Mutating a minibinder against ElaA

The target is the ElaA protein from Psychrobacillus.

Target sequence: MVTELLKFQEFSIERLYEVLKLRVDVFVIEQNCAYPELDAFDQYAMHLLFIEQDEVIAYSRIFPPGEMYEECTIGRVIVKEKARGKGLAKQLMQKSIDEAERLWGVDRIKICAQSHLENLYSSLGFECTSDEFLEDGIPHIYMIRKKHSN

Starting binder: NEEYLEQLMEVLEEFVKRFPSERGHQFKERLKIRLRKGQLTKEEALRALDEGEAFFTARLTAQAKSPEEAAEIAREVKDLFGRARAVVKKMANQ

Structure prediction before any mutation:
């Protein structure tokens, strides 16, 4: 398995199409949620790819502090169905955290998580920081992970 | 302008509390960050508010359960964004 961390401008055309198709297939089609998933922010993010046999099997989008929120943020988290059940979601999030710390020395990371995934993100050190709210009928919470200094 | 920025954030927080969404939280936070850092002119901020009003009106009214609810949502969004624009118009040009 190969890991790649790309700026928007570092994508090949083919890899960019694959990633954007994967995001639309998951967040619009599978979740039955019509919205503009291509939100014009990809140009300002880092893109983390897990690649197996030249196929993207997991993906996340990572914003530096001060771009989307004052905190660094991670979103668009995907593990392909065929790769699920192998702990890759936790590995992807841990790698996202590690790369954000390496790139920007972040001390806080903010996510907007579906509420049913709270236990997964808590296992990575995220703590809930908001009341639950519905977005497109799906419950969400904000969570923040603080870097442990001691 | 910091006093007006705080007033703007109060209006937008009222909006986000009334109509919670990730996109609404992001809109408020990005506008705050960019105005505080001097990365938006007054006219760019007003344009961002016009675009935000159009986006949220369309999205929120599409989720309404009746035409009456849609009309009330549209009035609420228009009022909140109108109040936000009024605050921005008081800011000094930099």

All structures and outcomes here are computed, and none has been confirmed by experiment.

What happens when the binder has arginine in place of Glu2, glutamine in place of Glu14 and glutamate in place of Gln39?

Prediction: This mutant is expected to bind more tightly and becomes the running best. None of these positions, two in helix 1 and one in a loop, steadily touches the target before or after. The binder's Arg36 gains a salt bridge to target Glu70, so any benefit is probably indirect.

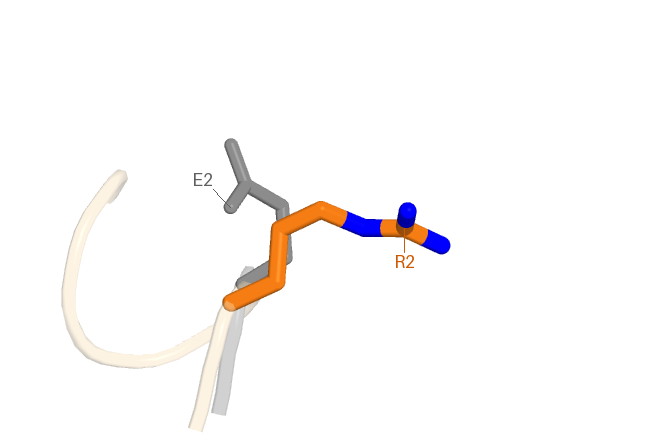
Arginine in place of Glu2, with the old side chain gray and the new one orange; target residues, blue in these close-ups, are too distant to appear. Each close-up shows one of several predicted models, with close polar atoms joined by dashes; some don't hold up in repeat predictions, and the text doesn't count them.

What if the running best takes alanine in place of Glu22 and leucine in place of Arg30, both in helix 2?

Prediction: Predicted affinity is far lower. Ala22 keeps a backbone hydrogen bond to target Glu135 but shifts its packing from target Cys112 to Phe133 and Glu135. Leu30 still lies against target Phe41 and Met68, yet cannot make arginine's salt bridge and hydrogen bond to Glu67, a plausible cost.

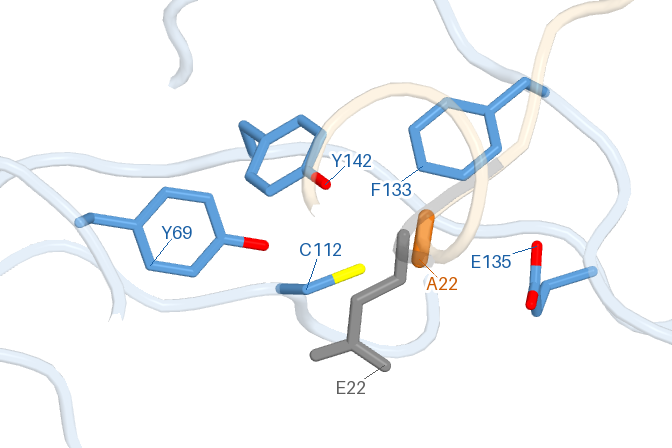
Alanine in place of Glu22, near target Cys112, Phe133 and Glu135.

How does helix 2 respond to glutamate in place of His25 and threonine in place of Lys37?

Prediction: The mutant is predicted to bind better, and both mutations join the running best. Glu25 keeps histidine's contact with target Tyr142, adds Tyr69 and pairs its negative charge with Lys110. Thr37 gives up lysine's hydrogen bond to the backbone of target Gly66, but the binder's Arg34 now bonds there and to target Glu67. Either rearrangement could contribute.

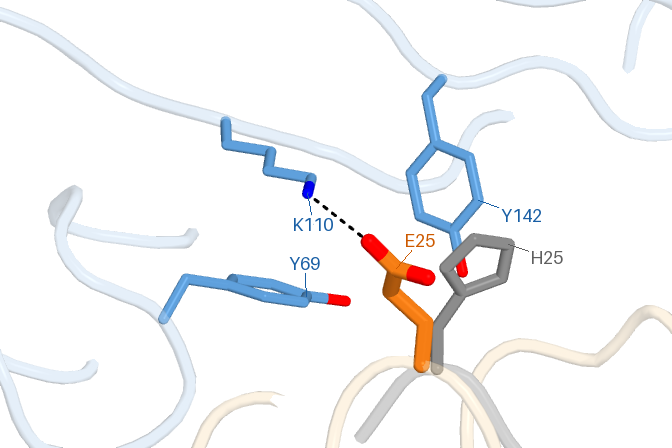
Glutamate in place of His25, near target Tyr69, Lys110 and Tyr142.

What comes of lysine in place of Arg23, asparagine in place of Arg30 and, in helix 3, glutamine in place of Phe55?

Prediction: A much weaker binder is expected. Position 23 moves from target Phe41 to Tyr35, and position 55 loses its faint touch on target Pro36. Short, neutral Asn30 retains target Phe41 but loses Met68 and Glu67, again suggesting that arginine's reach and charge matter.

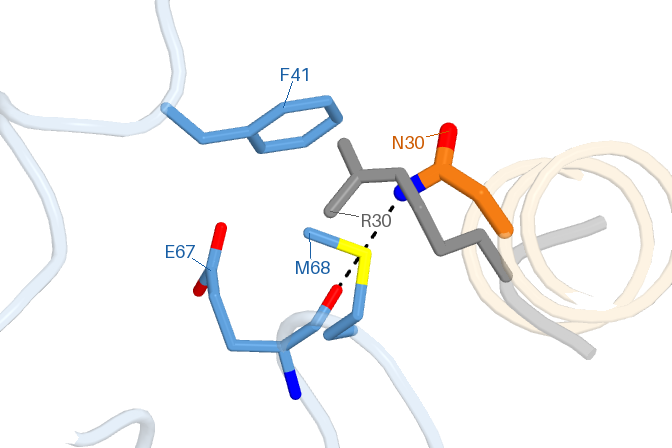
Asparagine in place of Arg30, near target Phe41, Glu67 and Met68.

What about serine in place of Glu22 and lysine in place of Arg34?

Prediction: It is predicted to bind worse. Ser22 preserves the contacts with target Cys112 and Glu135, and even replaces a like-charge encounter with Glu135 by a hydrogen bond. Lys34, however, only grazes target Glu67, where arginine makes a salt bridge and bonds to the backbone of Gly66 and Glu67. Arginine's broad, hydrogen-bonding tip may matter beyond its charge.

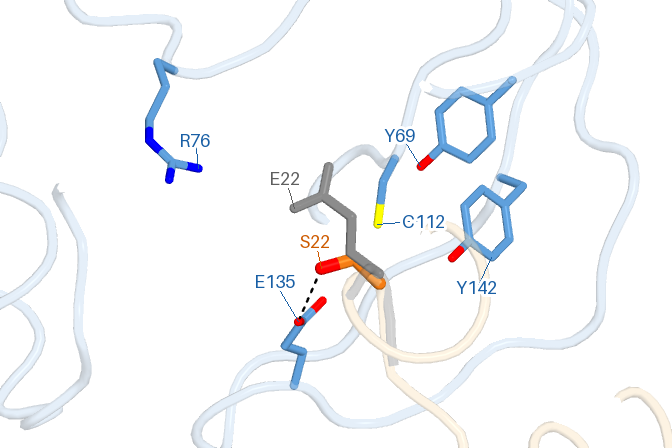
Serine in place of Glu22, near target Cys112 and Glu135.

What follows from isoleucine in place of the loop residue Pro20, arginine in place of Glu25 and arginine in place of Glu29?

Prediction: Predicted affinity drops sharply, and the binder has no reliable placement. In the running best, Pro20 rests on target Phe133 and Glu29 on target Tyr69, near the like-charged Glu70. Arg29 might seem to suit that acid, but Arg25 would face target Lys110 with a repelling charge. The individual effects cannot be separated.

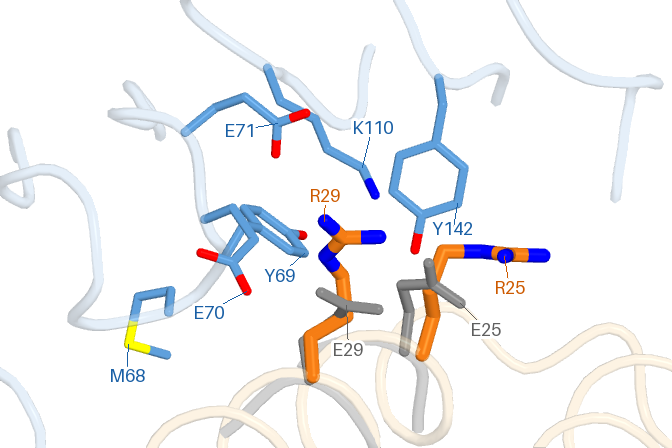
Arginine in place of Glu29 and of Glu25, overlaid on the earlier pose near target Tyr69, Glu70 and Lys110.

How does the binder fare with valine in place of Glu22 and glutamate in place of Arg34?

Prediction: It is expected to bind far more weakly, with no dependable pose. Glu34 would put a negative charge where arginine pairs with target Glu67. Valine, branched near its backbone, may also sit poorly in the helix beside target Cys112.

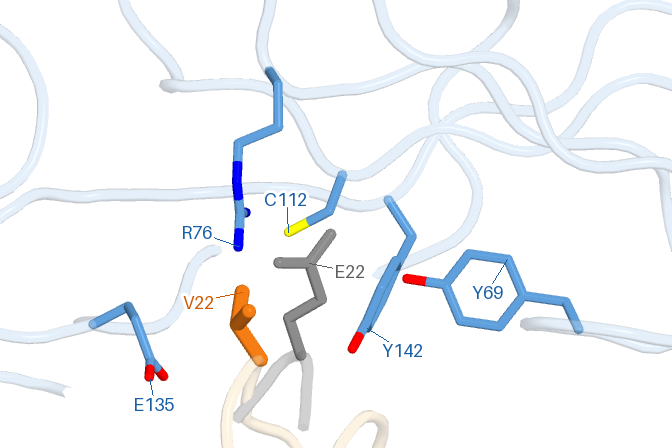
Valine in place of Glu22, near target Cys112 and Glu135.

Suppose valine in place of Glu22 comes with leucine in place of Arg23 and glutamine in place of Arg34?

Prediction: This mutant is also predicted to bind much worse, and its position is uncertain. Gln34 avoids charge repulsion but cannot form the salt bridge to target Glu67. Arg23, which lies against target Phe41, is gone too, and the shared valine remains a suspect.

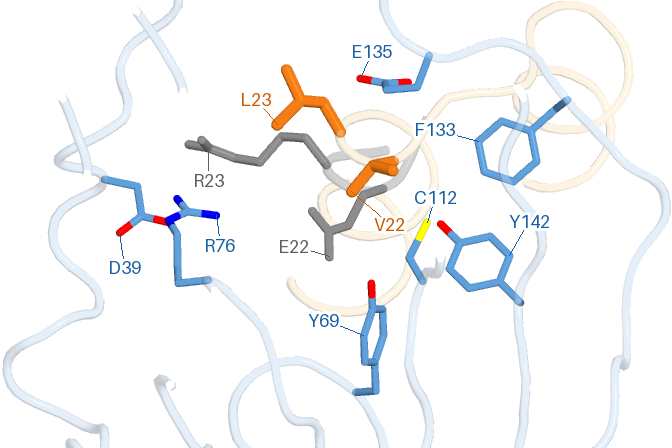
Valine in place of Glu22 and leucine in place of Arg23, near target Asp39, Cys112 and Glu135.

What is the effect of isoleucine in place of Pro20 and, in helix 3, histidine in place of Arg59?

Prediction: Predicted affinity is much lower. Ile20 still meets target Phe133. His59 hydrogen-bonds to target Asp136 but lacks arginine's salt bridge there and its packing on Tyr35. The binder's Arg23 gains salt bridges to target Glu135 and Asp136, apparently without making up the loss.

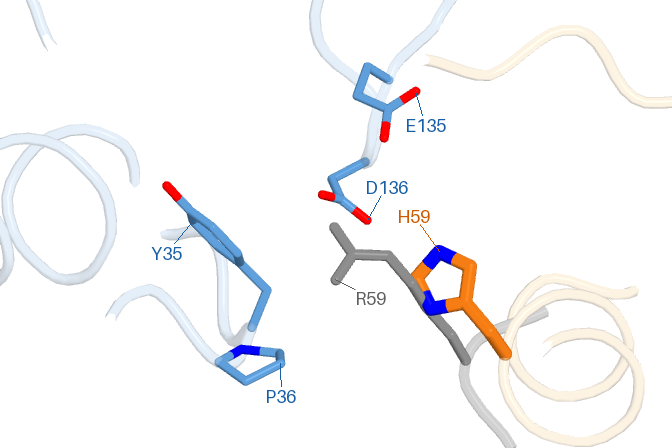
Histidine in place of Arg59, near target Tyr35 and Asp136.

What if helix 2 carries tryptophan in place of Arg23, glutamate in place of Arg30 and lysine in place of Arg36?

Prediction: A far weaker binder is expected, with no trustworthy pose. Glu30 would turn attraction to target Glu67 into repulsion. Whether Trp23 fits beside target Phe41, or Lys36 could keep the bridge to target Glu70, is unresolved.

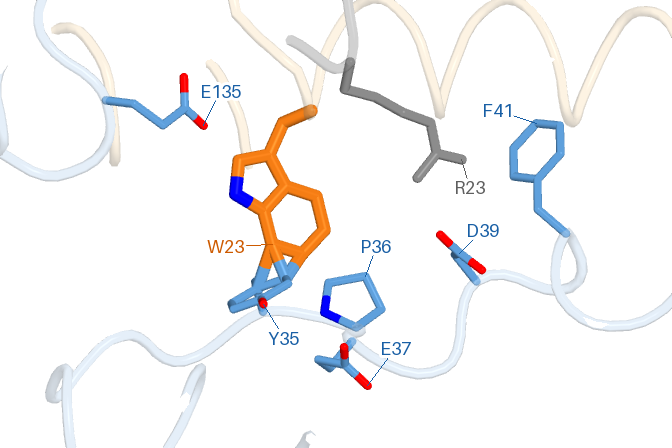
Tryptophan in place of Arg23, near target Tyr35, Asp39 and Phe41.

What happens with histidine in place of Glu25 and glutamine in place of Arg30?

Prediction: The mutant is predicted to bind more weakly. The restored His25 keeps target Tyr142 but loses Tyr69 and Lys110. Gln30 touches target Phe41 and hydrogen-bonds to the backbone of Glu67 and Met68. Those bonds may soften the loss, but both positions forfeit their salt bridges.

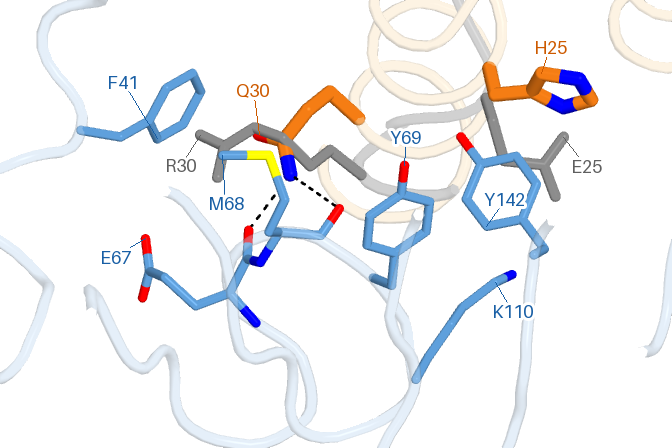
Glutamine in place of Arg30 and histidine in place of Glu25, near target Glu67, Met68, Lys110 and Tyr142.

What results from tyrosine in place of Glu22, phenylalanine in place of Ile33 and threonine in place of Arg59?

Prediction: Predicted affinity falls steeply, and no pose is convincing. The rings might crowd the interface, where Glu22 meets target Cys112 and Ile33 fits against target Gly66, Tyr69 and Glu70. Thr59 also lacks the charge to pair with target Asp136.

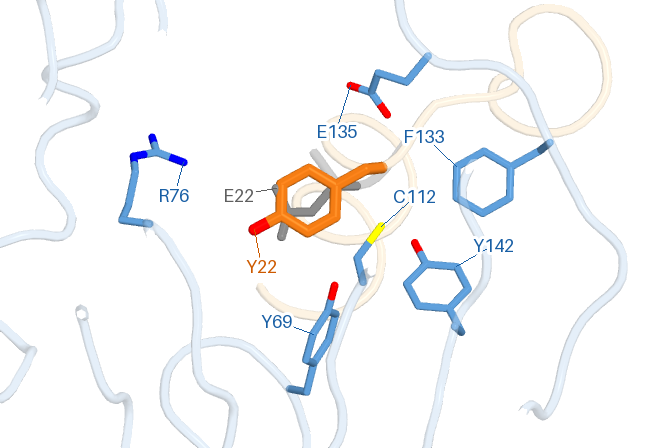
Tyrosine in place of Glu22, near target Cys112, Phe133 and Glu135.

How about lysine in place of Glu29 and methionine in place of Arg36?

Prediction: It is expected to bind far worse, without a settled pose. Lys29 would remove a like-charge pairing with target Glu70, but Met36 cannot form arginine's salt bridge to that same residue. Moving the positive charge along the helix appears to be no substitute.

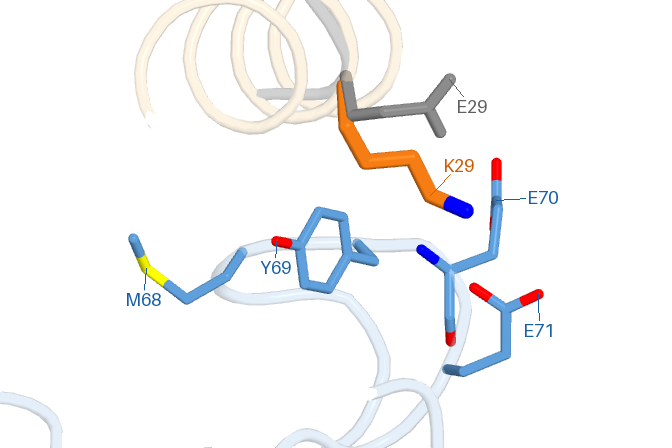
Lysine in place of Glu29, overlaid on the earlier pose near target Tyr69 and Glu70.

What comes of methionine in place of Glu25, methionine in place of Gln26 and tyrosine in place of Arg59?

Prediction: A much weaker binder is predicted. Met25 holds only target Tyr142, losing Tyr69 and Lys110. Met26 packs against target Met68 and Tyr69 without glutamine's hydrogen bond to Tyr69. Tyr59 reduces the salt bridge with target Asp136 to a hydrogen bond and leaves Tyr35, while the binder's Gln63 loses its bond to Asp136. Packing alone seems not to replace these polar links.

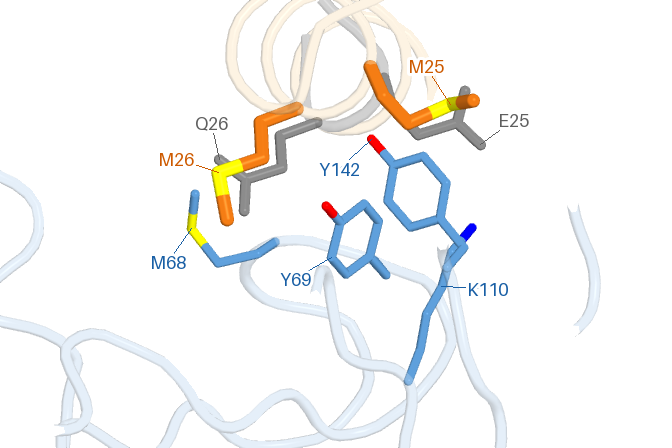
Methionine in place of Gln26 and of Glu25, near target Met68, Tyr69, Lys110 and Tyr142.

What if the binder has glycine in place of Pro20, aspartate in place of Glu25 and aspartate in place of Arg30?

Prediction: Predicted affinity is far lower, and the placement is unreliable. Gly20 has no side chain to offer target Phe133, Asp25 may be too short to reach target Lys110, and Asp30 would bring a like charge toward target Glu67.

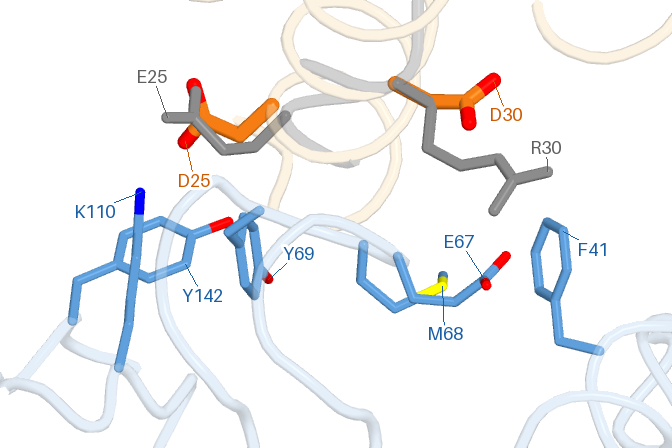
Aspartate in place of Glu25 and of Arg30, overlaid on the earlier pose near target Glu67, Lys110 and Tyr142.

The best design overall is the third mutant, which carries Arg2, Gln14, Glu25, Thr37 and Glu39. It is predicted to bind far more tightly than the starting binder, with a confidently modelled interface.

Final binder: NREYLEQLMEVLEQFVKRFPSERGEQFKERLKIRLRTGELTKEEALRALDEGEAFFTARLTAQAKSPEEAAEIAREVKDLFGRARAVVKKMANQ

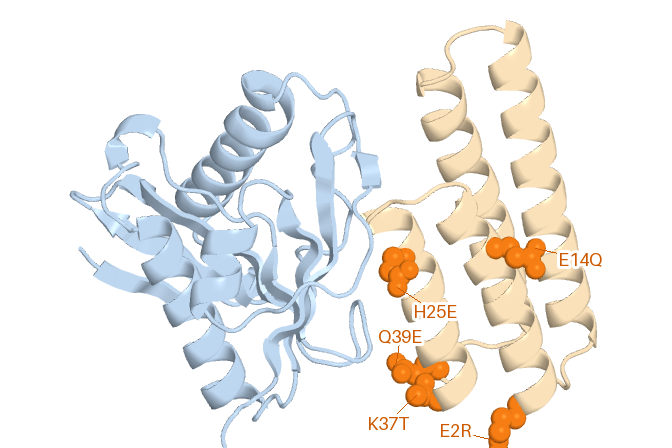
The final complex, with the target pale blue, the binder pale orange and side chains that differ from the start as orange spheres.

The predictions favor a binder whose helix 2 carries most of the interface with long, charged side chains. Arginines at 30 and 34 engage target Glu67 and nearby backbone, Arg36 pairs with target Glu70, and Glu25 reaches target Lys110 while lying against Tyr69 and Tyr142. From helix 3, Arg59 and Gln63 hold target Asp136. Packing completes the surface: the binder's Pro20 on target Phe133, Glu22 on Cys112, Arg23 on Phe41, and Gln26, Glu29 and Ile33 around Tyr69.

The predictions argue against reversing, neutralizing or shortening the salt-bridging side chains, and against trading polar links for purely hydrophobic contact. No mutant that replaces Glu22 or Glu29 improves predicted affinity, although both sit near target acids. Because every mutant combines mutations, these preferences are inferences from recurring patterns, and no single position's contribution is established.